# Substitutions in a minibinder against a DUF1905 protein

The target is a DUF1905 domain-containing protein from Actinomycetota.

Target sequence: MDIVFDAELWVWDARRADTWTFVSLPADASDEISDLTEGSRPGFGSVRVRVRVGATTWTTSVFPDKARGCYVLPVKRAVREAEGLHPGDTTAVTLEVLTRPA

Starting minibinder: QLIADMSDAELKRESERNLRAFERAVGAATLARIKREVKERGIDAQQGEIFDLGAERGFSYDQILLVGRALVEEAAQ

In silico complex, binder last:
């Protein structure tokens, strides 16, 4: 099942030029992931996903960020460079959850 | 959000404190193994790959946030 949304790229620590970049999953996408993984706890709440942004597909994890109340997705530099994405940009994201039932 | 005004020295001291706290929690052998893996994979500070490594090794999001930068910085030396 694919979860599709638009999200804005943001940086973890704007005080540092060499910081990480994320997108936040909207509430309904985050709820879908929570529902799909109920009764399963891979990697202390992280969820393995296949992600597509533009022409780039990769496998990674989304993480529960309690302060933000949503899952967040790290967008590594190789993807940002391949897609010409920068912090503040909005991009369409397609996620497929890779969790197997326990 | 407004950027907090921290000096480079203050940021470095924060990283050193976080590494010591992590070492106390997981042990020196575990820390040494993770440092080797960061270096072997060529993970840099702008790559989110540290989060993949952390998830593979059973670290939580909060643990990776606590030490991930410091691990990458030390491996680059």
């Amino acid at each position: 099942m694919d979860i599709v949304f638009d999200a804005e790229l943001w940086v973890w620590d704007a005080r540092r030029a060499d910081t990480w970049t994320f997108v936040s999953l909207p509430a309904d996408a985050s709820d879908e992931i929570s529902d799909l993984t109920e009764g399963s706890r891979p990697g202390f709440g992280s969820v393995r996903v296949r992600v597509r942004v533009g022409a780039t597909t990769w496998t990674t994890s989304v993480f529960p960020d309690k302060a933000r109340g949503c899952y967040v997705l790290p967008v590594k530099r190789a993807v940002r460079e391949a897609e010409g994405l920068h912090p503040g940009d909005t991009t369409a994201v397609t996620l497929e959850v890779l969790t197997r039932p326990a | 959000q407004l950027i907090a005004d921290m000096s480079d020295a203050e940021l470095k001291r924060e990283s050193e404190r976080n590494l010591r706290a992590f070492e106390r929690a997981v042990g020196a052998a575990t820390l040494a193994r993770i440092k080797r893996e960061v270096k072997e994979r060529g993970i840099d500070a702008q790559q989110g790959e540290i989060f993949d490594l952390g998830a593979e090794r059973g670290f939580s999001y909060d643990q990776i946030l606590l030490v991930g930068r410091a691990l990458v910085e030390e491996a680059a030396q």

All structures and binding effects here are inferred by computation, not observed in experiments.

## Variant 1: I3Q, L65K, R69W

With I3Q, L65K and R69W, predicted affinity is lower than for the starting design, which remains the reference. In helix 4, binder Leu65 lies against target Trp12 and Trp20, whereas Lys65 keeps only Trp12. Binder Trp69 removes a like-charge pairing with target Arg16, and loop residue Gln3 loses a faint contact with target Arg15. The lost hydrophobic packing may outweigh any electrostatic relief, though the substitutions are not separated.

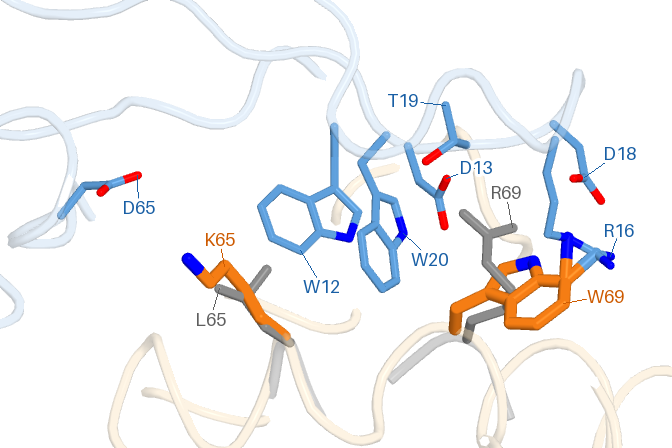
R69W and L65K near target Trp12, Arg16 and Trp20, with old side chains gray, new ones orange and target residues blue. Only one of the repeated predictions is pictured each time, with dashes for its possible hydrogen bonds; the description keeps to bonds found in a majority of the models.

## Variant 2: V72A

V72A leaves predicted affinity essentially unchanged and is not kept. Binder Val72, in helix 4, has no stable partner, and Ala72 only grazes target Arg16. Binder Gln46 gains a backbone hydrogen bond with target Trp20 while contacts with target Asp18, Arg77 and Arg80 are lost, perhaps an even exchange.

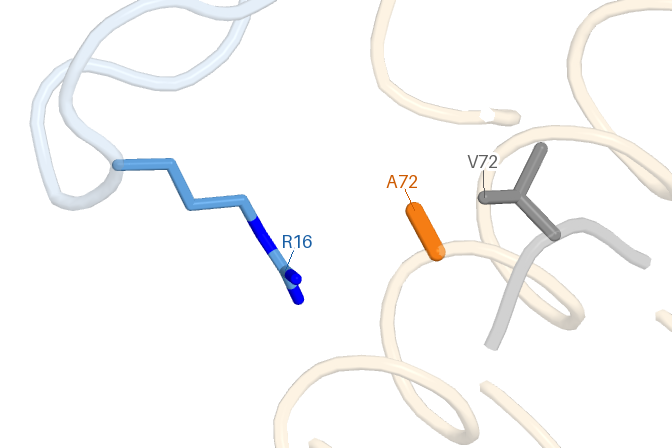
V72A beside target Arg16, with the old binder superimposed on the new pose.

## Variant 3: F51I

Predicted affinity is much higher with F51I, and this variant becomes the reference. In helix 3, Ile51 retains the phenylalanine's contacts with target Trp20, Phe63 and Pro74 but gives up Phe22.

The binder also shifts. Its Ile3 now meets target Trp12, while its Met6 backbone and Asp8 carboxylate engage target Arg15, and its Ala45 and Gln46 lose contacts. The gain plausibly comes from this new placement more than from the local fit of isoleucine.

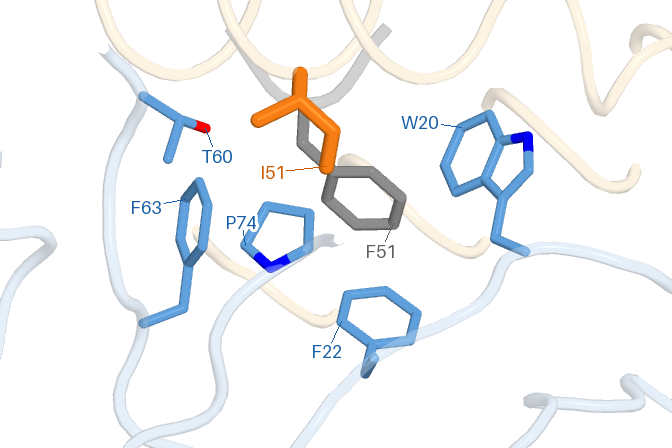
F51I among target Trp20, Phe22, Phe63 and Pro74.

## Variant 4: A4G

A4G makes no appreciable difference to predicted affinity, so the reference stands. Binder Ala4, in a loop, only brushes target Arg15, and glycine has no lasting contact. The methyl group appears to contribute little.

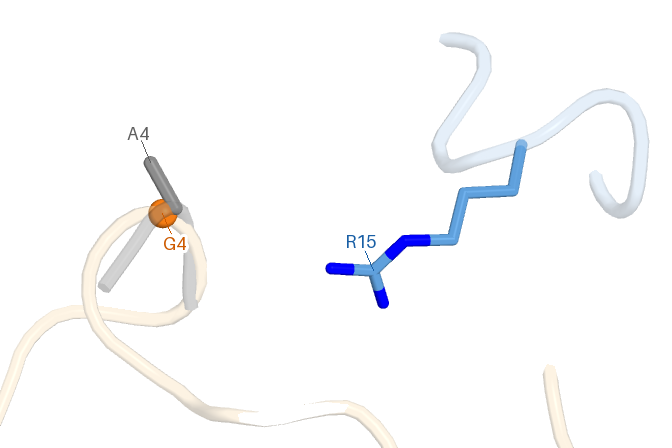
A4G next to target Arg15.

## Variant 5: I51V, L65E

Together, I51V and L65E lower predicted affinity and are dropped. The smaller Val51 still reaches target Phe63 and Pro74, but not Trp20. Binder Leu65 now spans target Trp12, Trp20 and Phe22, of which Glu65 keeps only Trp12. New backbone hydrogen bonds form to target Asp18, but the binder's N-terminal contacts from variant 3 disappear. Shrinking one side chain and charging another probably leaves the aromatic surface poorly covered.

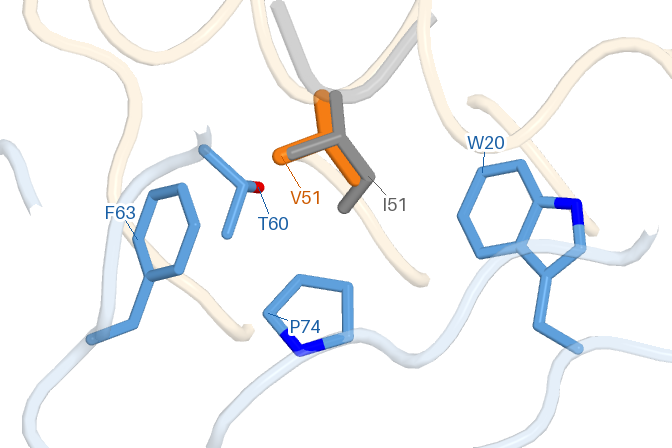
I51V with target Trp20, Phe63 and Pro74.

## Variant 6: Q47K

Q47K alone gives much lower predicted affinity and is rejected. Binder Gln47, in helix 3, rests on target Trp20 and hydrogen-bonds to the backbone of target Thr21. Lysine stays on Trp20, but bonds instead to the target's Thr19 backbone and forms a salt bridge with its Asp18.

Meanwhile, binder Ile43 loses its packing and backbone hydrogen bond with target Trp20, and binder Asp44 loses its salt bridge to target Arg80. The new ion pair seems a poor trade for this network.

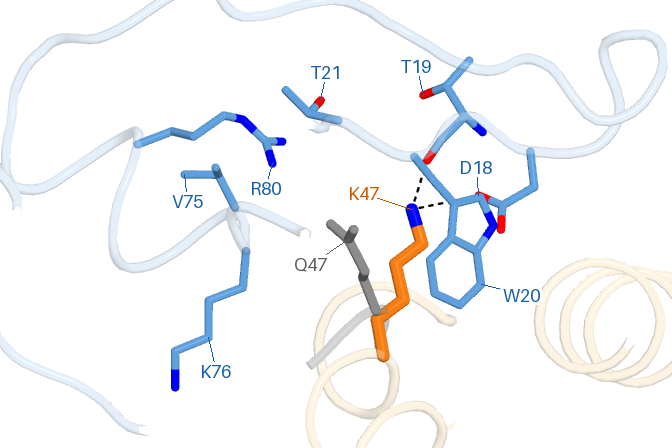
Q47K among target Asp18, Thr19, Trp20 and Thr21.

## Variant 7: G48A, I50V, L65A

The combination of G48A, I50V and L65A has lower predicted affinity and is not carried forward. In helix 3, Ala48 loses glycine's marginal contact with target Lys76, while Val50 remains on target Trp20. Binder Ala65 keeps target Trp12 but no longer reaches Trp20 or Phe22. Despite added packing elsewhere, the hydrogen bonds from binder Ile43 and Gln47 and the salt bridge from binder Asp44 are lost. Truncating Leu65 is a plausible cause, though it is not tested alone.

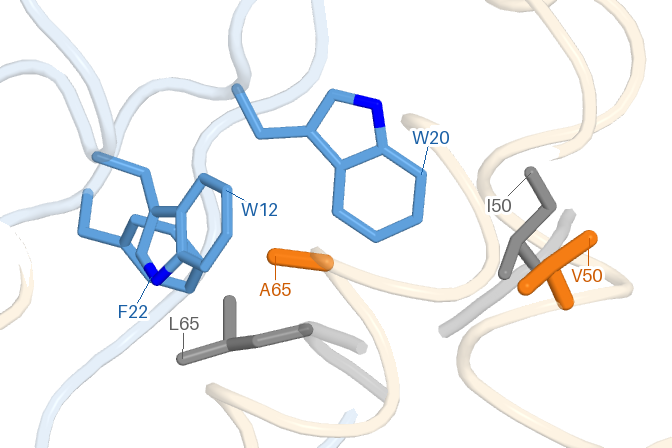
L65A and I50V with target Trp12, Trp20 and Phe22.

## Variant 8: D5H, D44T, I64Q

Predicted affinity is much lower after D5H, D44T and I64Q, and the reference stays. Loop position 5 has no persistent target contact in either form. In helix 3, Thr44 still touches target Arg77 but cannot replace aspartate's salt bridge to Arg80. In helix 4, Gln64 keeps target Phe63 and loses isoleucine's contact with Trp20. The missing charge, the added polarity beside aromatic rings, or both could be responsible.

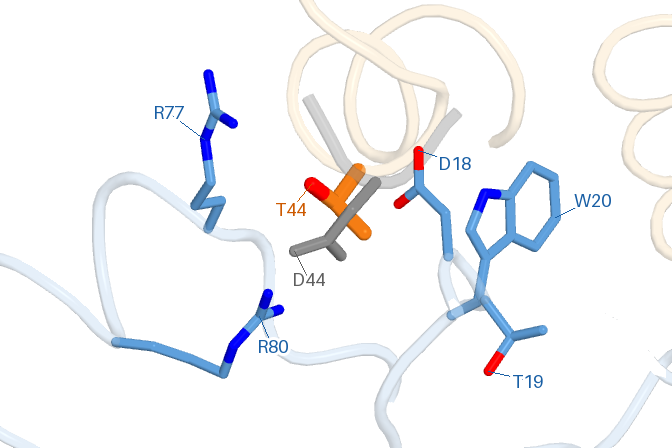
D44T near target Trp20, Arg77 and Arg80.

## Variant 9: R69H, V72A

R69H with V72A yields higher predicted affinity, and both enter the reference. Binder position 69 moves from target Ala17 to Ala14, and Ala72 settles against target Asp18, which valine only skimmed. Smaller side chains may let helix 4 fit this target loop more closely. V72A was neutral before the binder shifted, which does not establish how the credit divides here.

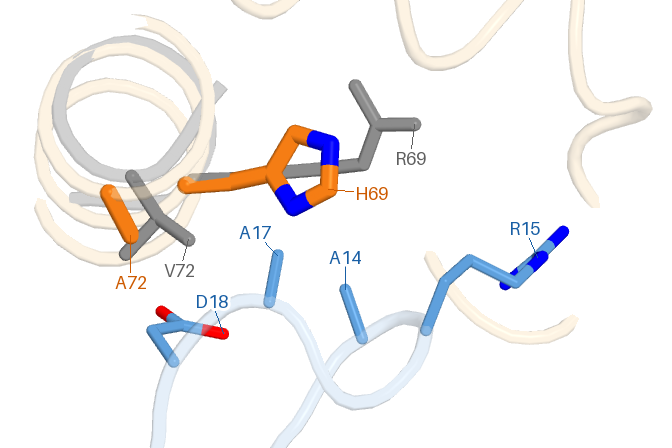
R69H and V72A beside target Ala14, Ala17 and Asp18.

## Variant 10: L11E, D44K, I51Q

Combining L11E, D44K and I51Q makes predicted affinity much lower, and none is kept. The variant cannot be placed reliably on the target, so its contacts are unknown. In the reference, Leu11 of helix 1 lies on target Ala14 and Arg15, binder Asp44 pairs with target Arg80, and binder Ile51 covers target Phe63 and Pro74. Making two hydrophobic residues polar while putting a positive charge near arginines could disrupt all three sites.

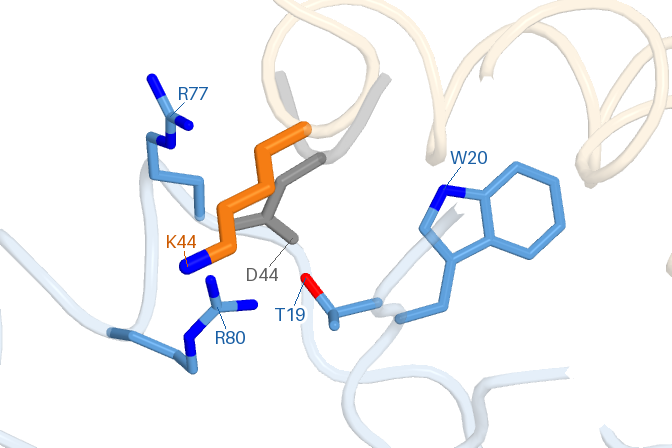
D44K near target Arg77 and Arg80, with the variant superimposed on the earlier design's pose.

## Variant 11: Y61F

With Y61F, predicted affinity is about the same, and the reference keeps tyrosine. Either ring at this helix 4 position contacts target Phe22, Phe63, Asp65 and Val72, suggesting that the hydroxyl is dispensable. Binder Asp62 approaches the like-charged target Asp65, and binder Leu65 leaves target Trp20, without an evident net cost.

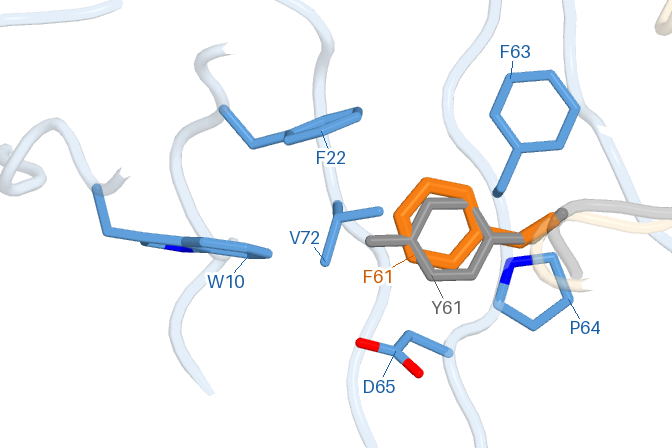
Y61F among target Phe22, Phe63, Asp65 and Val72.

## Variant 12: E37D, I51F, Y61F

Predicted affinity is higher with E37D, I51F and Y61F, which together form the new reference. Position 37, in helix 2, makes no steady target contact before or after, and binder Phe61 keeps tyrosine's partners. Binder Ile51 by now touches only target Phe63 and Pro74, and Phe51 adds Trp20 and Phe22. Binder Gln47 also gains target Pro74, while binder Ser60 loses target Phe44.

Broader aromatic packing is a likely explanation, although I51F is not isolated. This can be reconciled with variant 3 if isoleucine helped there by changing the pose, and the larger ring suits the interface as it now stands.

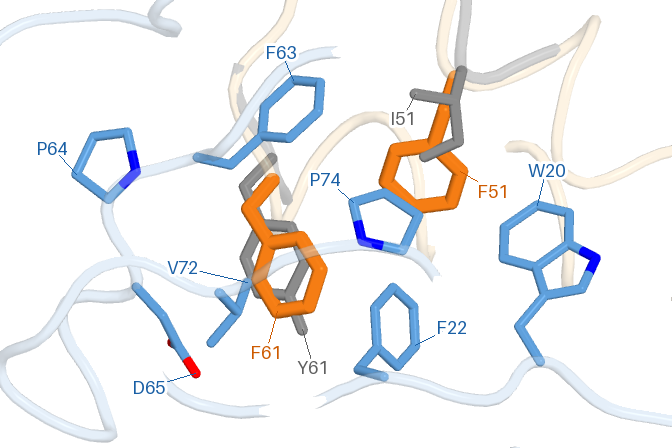
Y61F and I51F with target Trp20, Phe22, Phe63 and Pro74.

## Variant 13: I34A, Q47K, E73F

I34A, Q47K and E73F result in much lower predicted affinity and are discarded. Position 34, in helix 2, has no regular target partner either way. Binder Lys47 keeps target Trp20 but loses Pro74 and the Thr21 backbone bond, and Phe73 in helix 4 forfeits glutamate's salt bridge to target Arg16. Binder Ile43, Ile50 and Ile64 each lose an interaction with target Trp20. Q47K was damaging alone and probably contributes again.

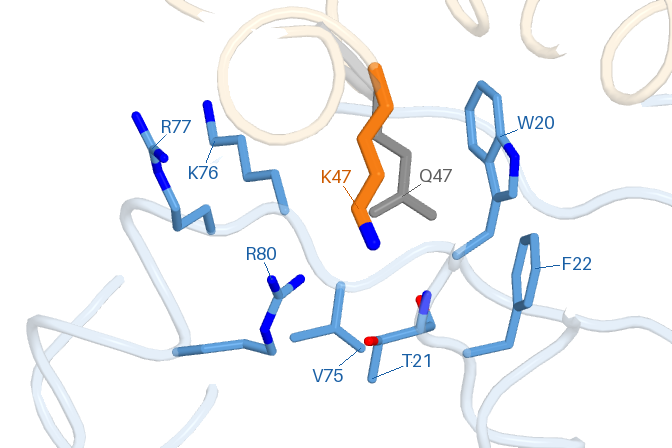
Q47K beside target Trp20, Thr21 and Lys76.

## Variant 14: L11V, I50Y

For L11V with I50Y, predicted affinity is much lower, leaving the reference in place. The shorter Val11 loses leucine's contact with target Arg15. Binder Tyr50 packs against target Trp20, as isoleucine did, and adds a hydrogen bond. However, that tryptophan loses its bond to the binder's Ile43 backbone and its contact with binder Ile64. The bulky ring may displace its neighbors, though its effect cannot be separated from that of L11V.

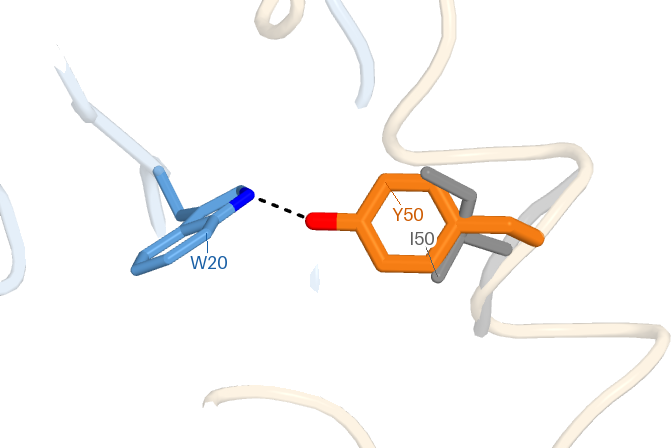
I50Y next to target Trp20.

## Variant 15: D44E, G68S

The pair D44E and G68S has much lower predicted affinity and is set aside. Binder Asp44 now forms salt bridges with both target Arg77 and Arg80, whereas the longer Glu44 holds only Arg80. In helix 4, Ser68 presses on target Trp20, which glycine scarcely reached. Binder Ile43 loses its hydrogen bond and binder Ile50 its packing with that tryptophan, and binder Gln47 leaves target Pro74. A misplaced carboxylate or crowding at the indole could each explain the result.

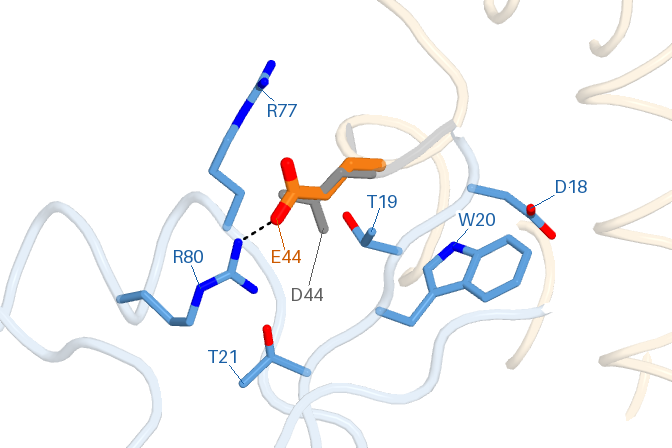
D44E near target Trp20, Arg77 and Arg80.

## Variant 16: S7A, Q47R

Predicted affinity is much lower with S7A and Q47R, so neither is adopted. Loop position 7 makes only glancing contact with target Arg15 in both forms. Binder Arg47 retains target Trp20 and Pro74 and adds Lys76, but its hydrogen bond moves from the target's Thr21 backbone to that of Thr19. It also brings positive charge near target Arg80, and binder Asp44 loses its salt bridge to target Arg77. As with lysine, a long cation here appears to upset the neighboring polar contacts.

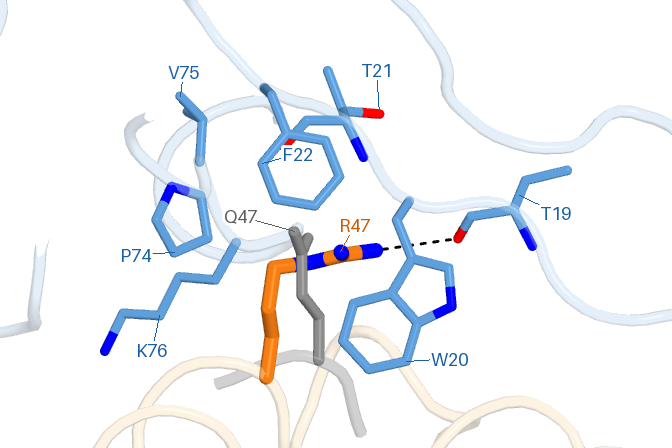
Q47R among target Thr19, Trp20, Thr21, Pro74 and Lys76.

## Final design: E37D, Y61F, R69H, V72A

Variant 12 is the best design overall, with much higher predicted affinity than the start and a confidently modelled interface. It carries E37D, Y61F, R69H and V72A, with position 51 back at its original phenylalanine.

Final sequence: QLIADMSDAELKRESERNLRAFERAVGAATLARIKRDVKERGIDAQQGEIFDLGAERGFSFDQILLVGHALAEEAAQ

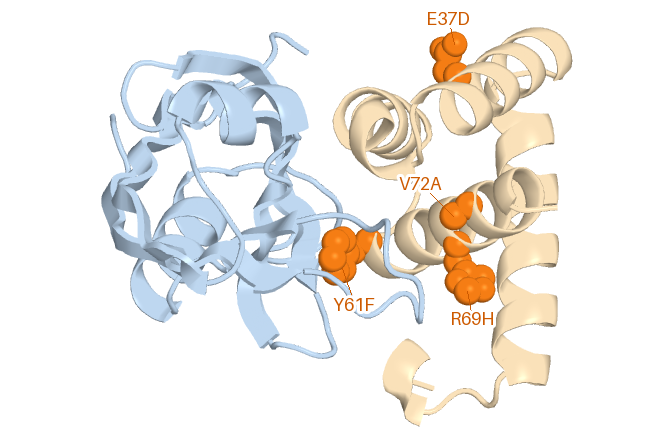
The whole final complex, with the target pale blue, the binder pale orange and side chains that differ from the start as orange spheres.

## What this target wants from a binder

The predictions favor hydrophobic coverage of target Trp20 and its neighbors Trp12, Phe22, Phe63 and Pro74, supplied by binder Ile43, Ile50, Phe51, Phe61, Ile64 and Leu65. Binder position 51 suits phenylalanine or isoleucine, depending on context, and position 61 accepts phenylalanine or tyrosine. Variants with polar residues at 51, 64 or 65, alanine at 65, tyrosine at 50 or serine in place of Gly68 have lower predicted affinity, although each also carries other substitutions.

Beside this patch, the predictions favor a neutral glutamine at binder position 47, bonded to the target's Thr21 backbone, and a short, acidic aspartate at 44, facing target Arg77 and Arg80. Positive charge at 47 is the clearest thing to avoid. The hydrogen bond from the binder's Ile43 backbone to target Trp20 also seems worth preserving, since every variant that loses it has lower predicted affinity.

Along the target loop from Ala14 to Asp18, the favored design combines His69 with a small Ala72, sets its Leu11 against target Arg15, and offers its Asp8 and Glu73 as acidic partners for target Arg15 and Arg16. A new salt bridge or hydrogen bond is not expected to help if it comes at the cost of the contacts around target Trp20.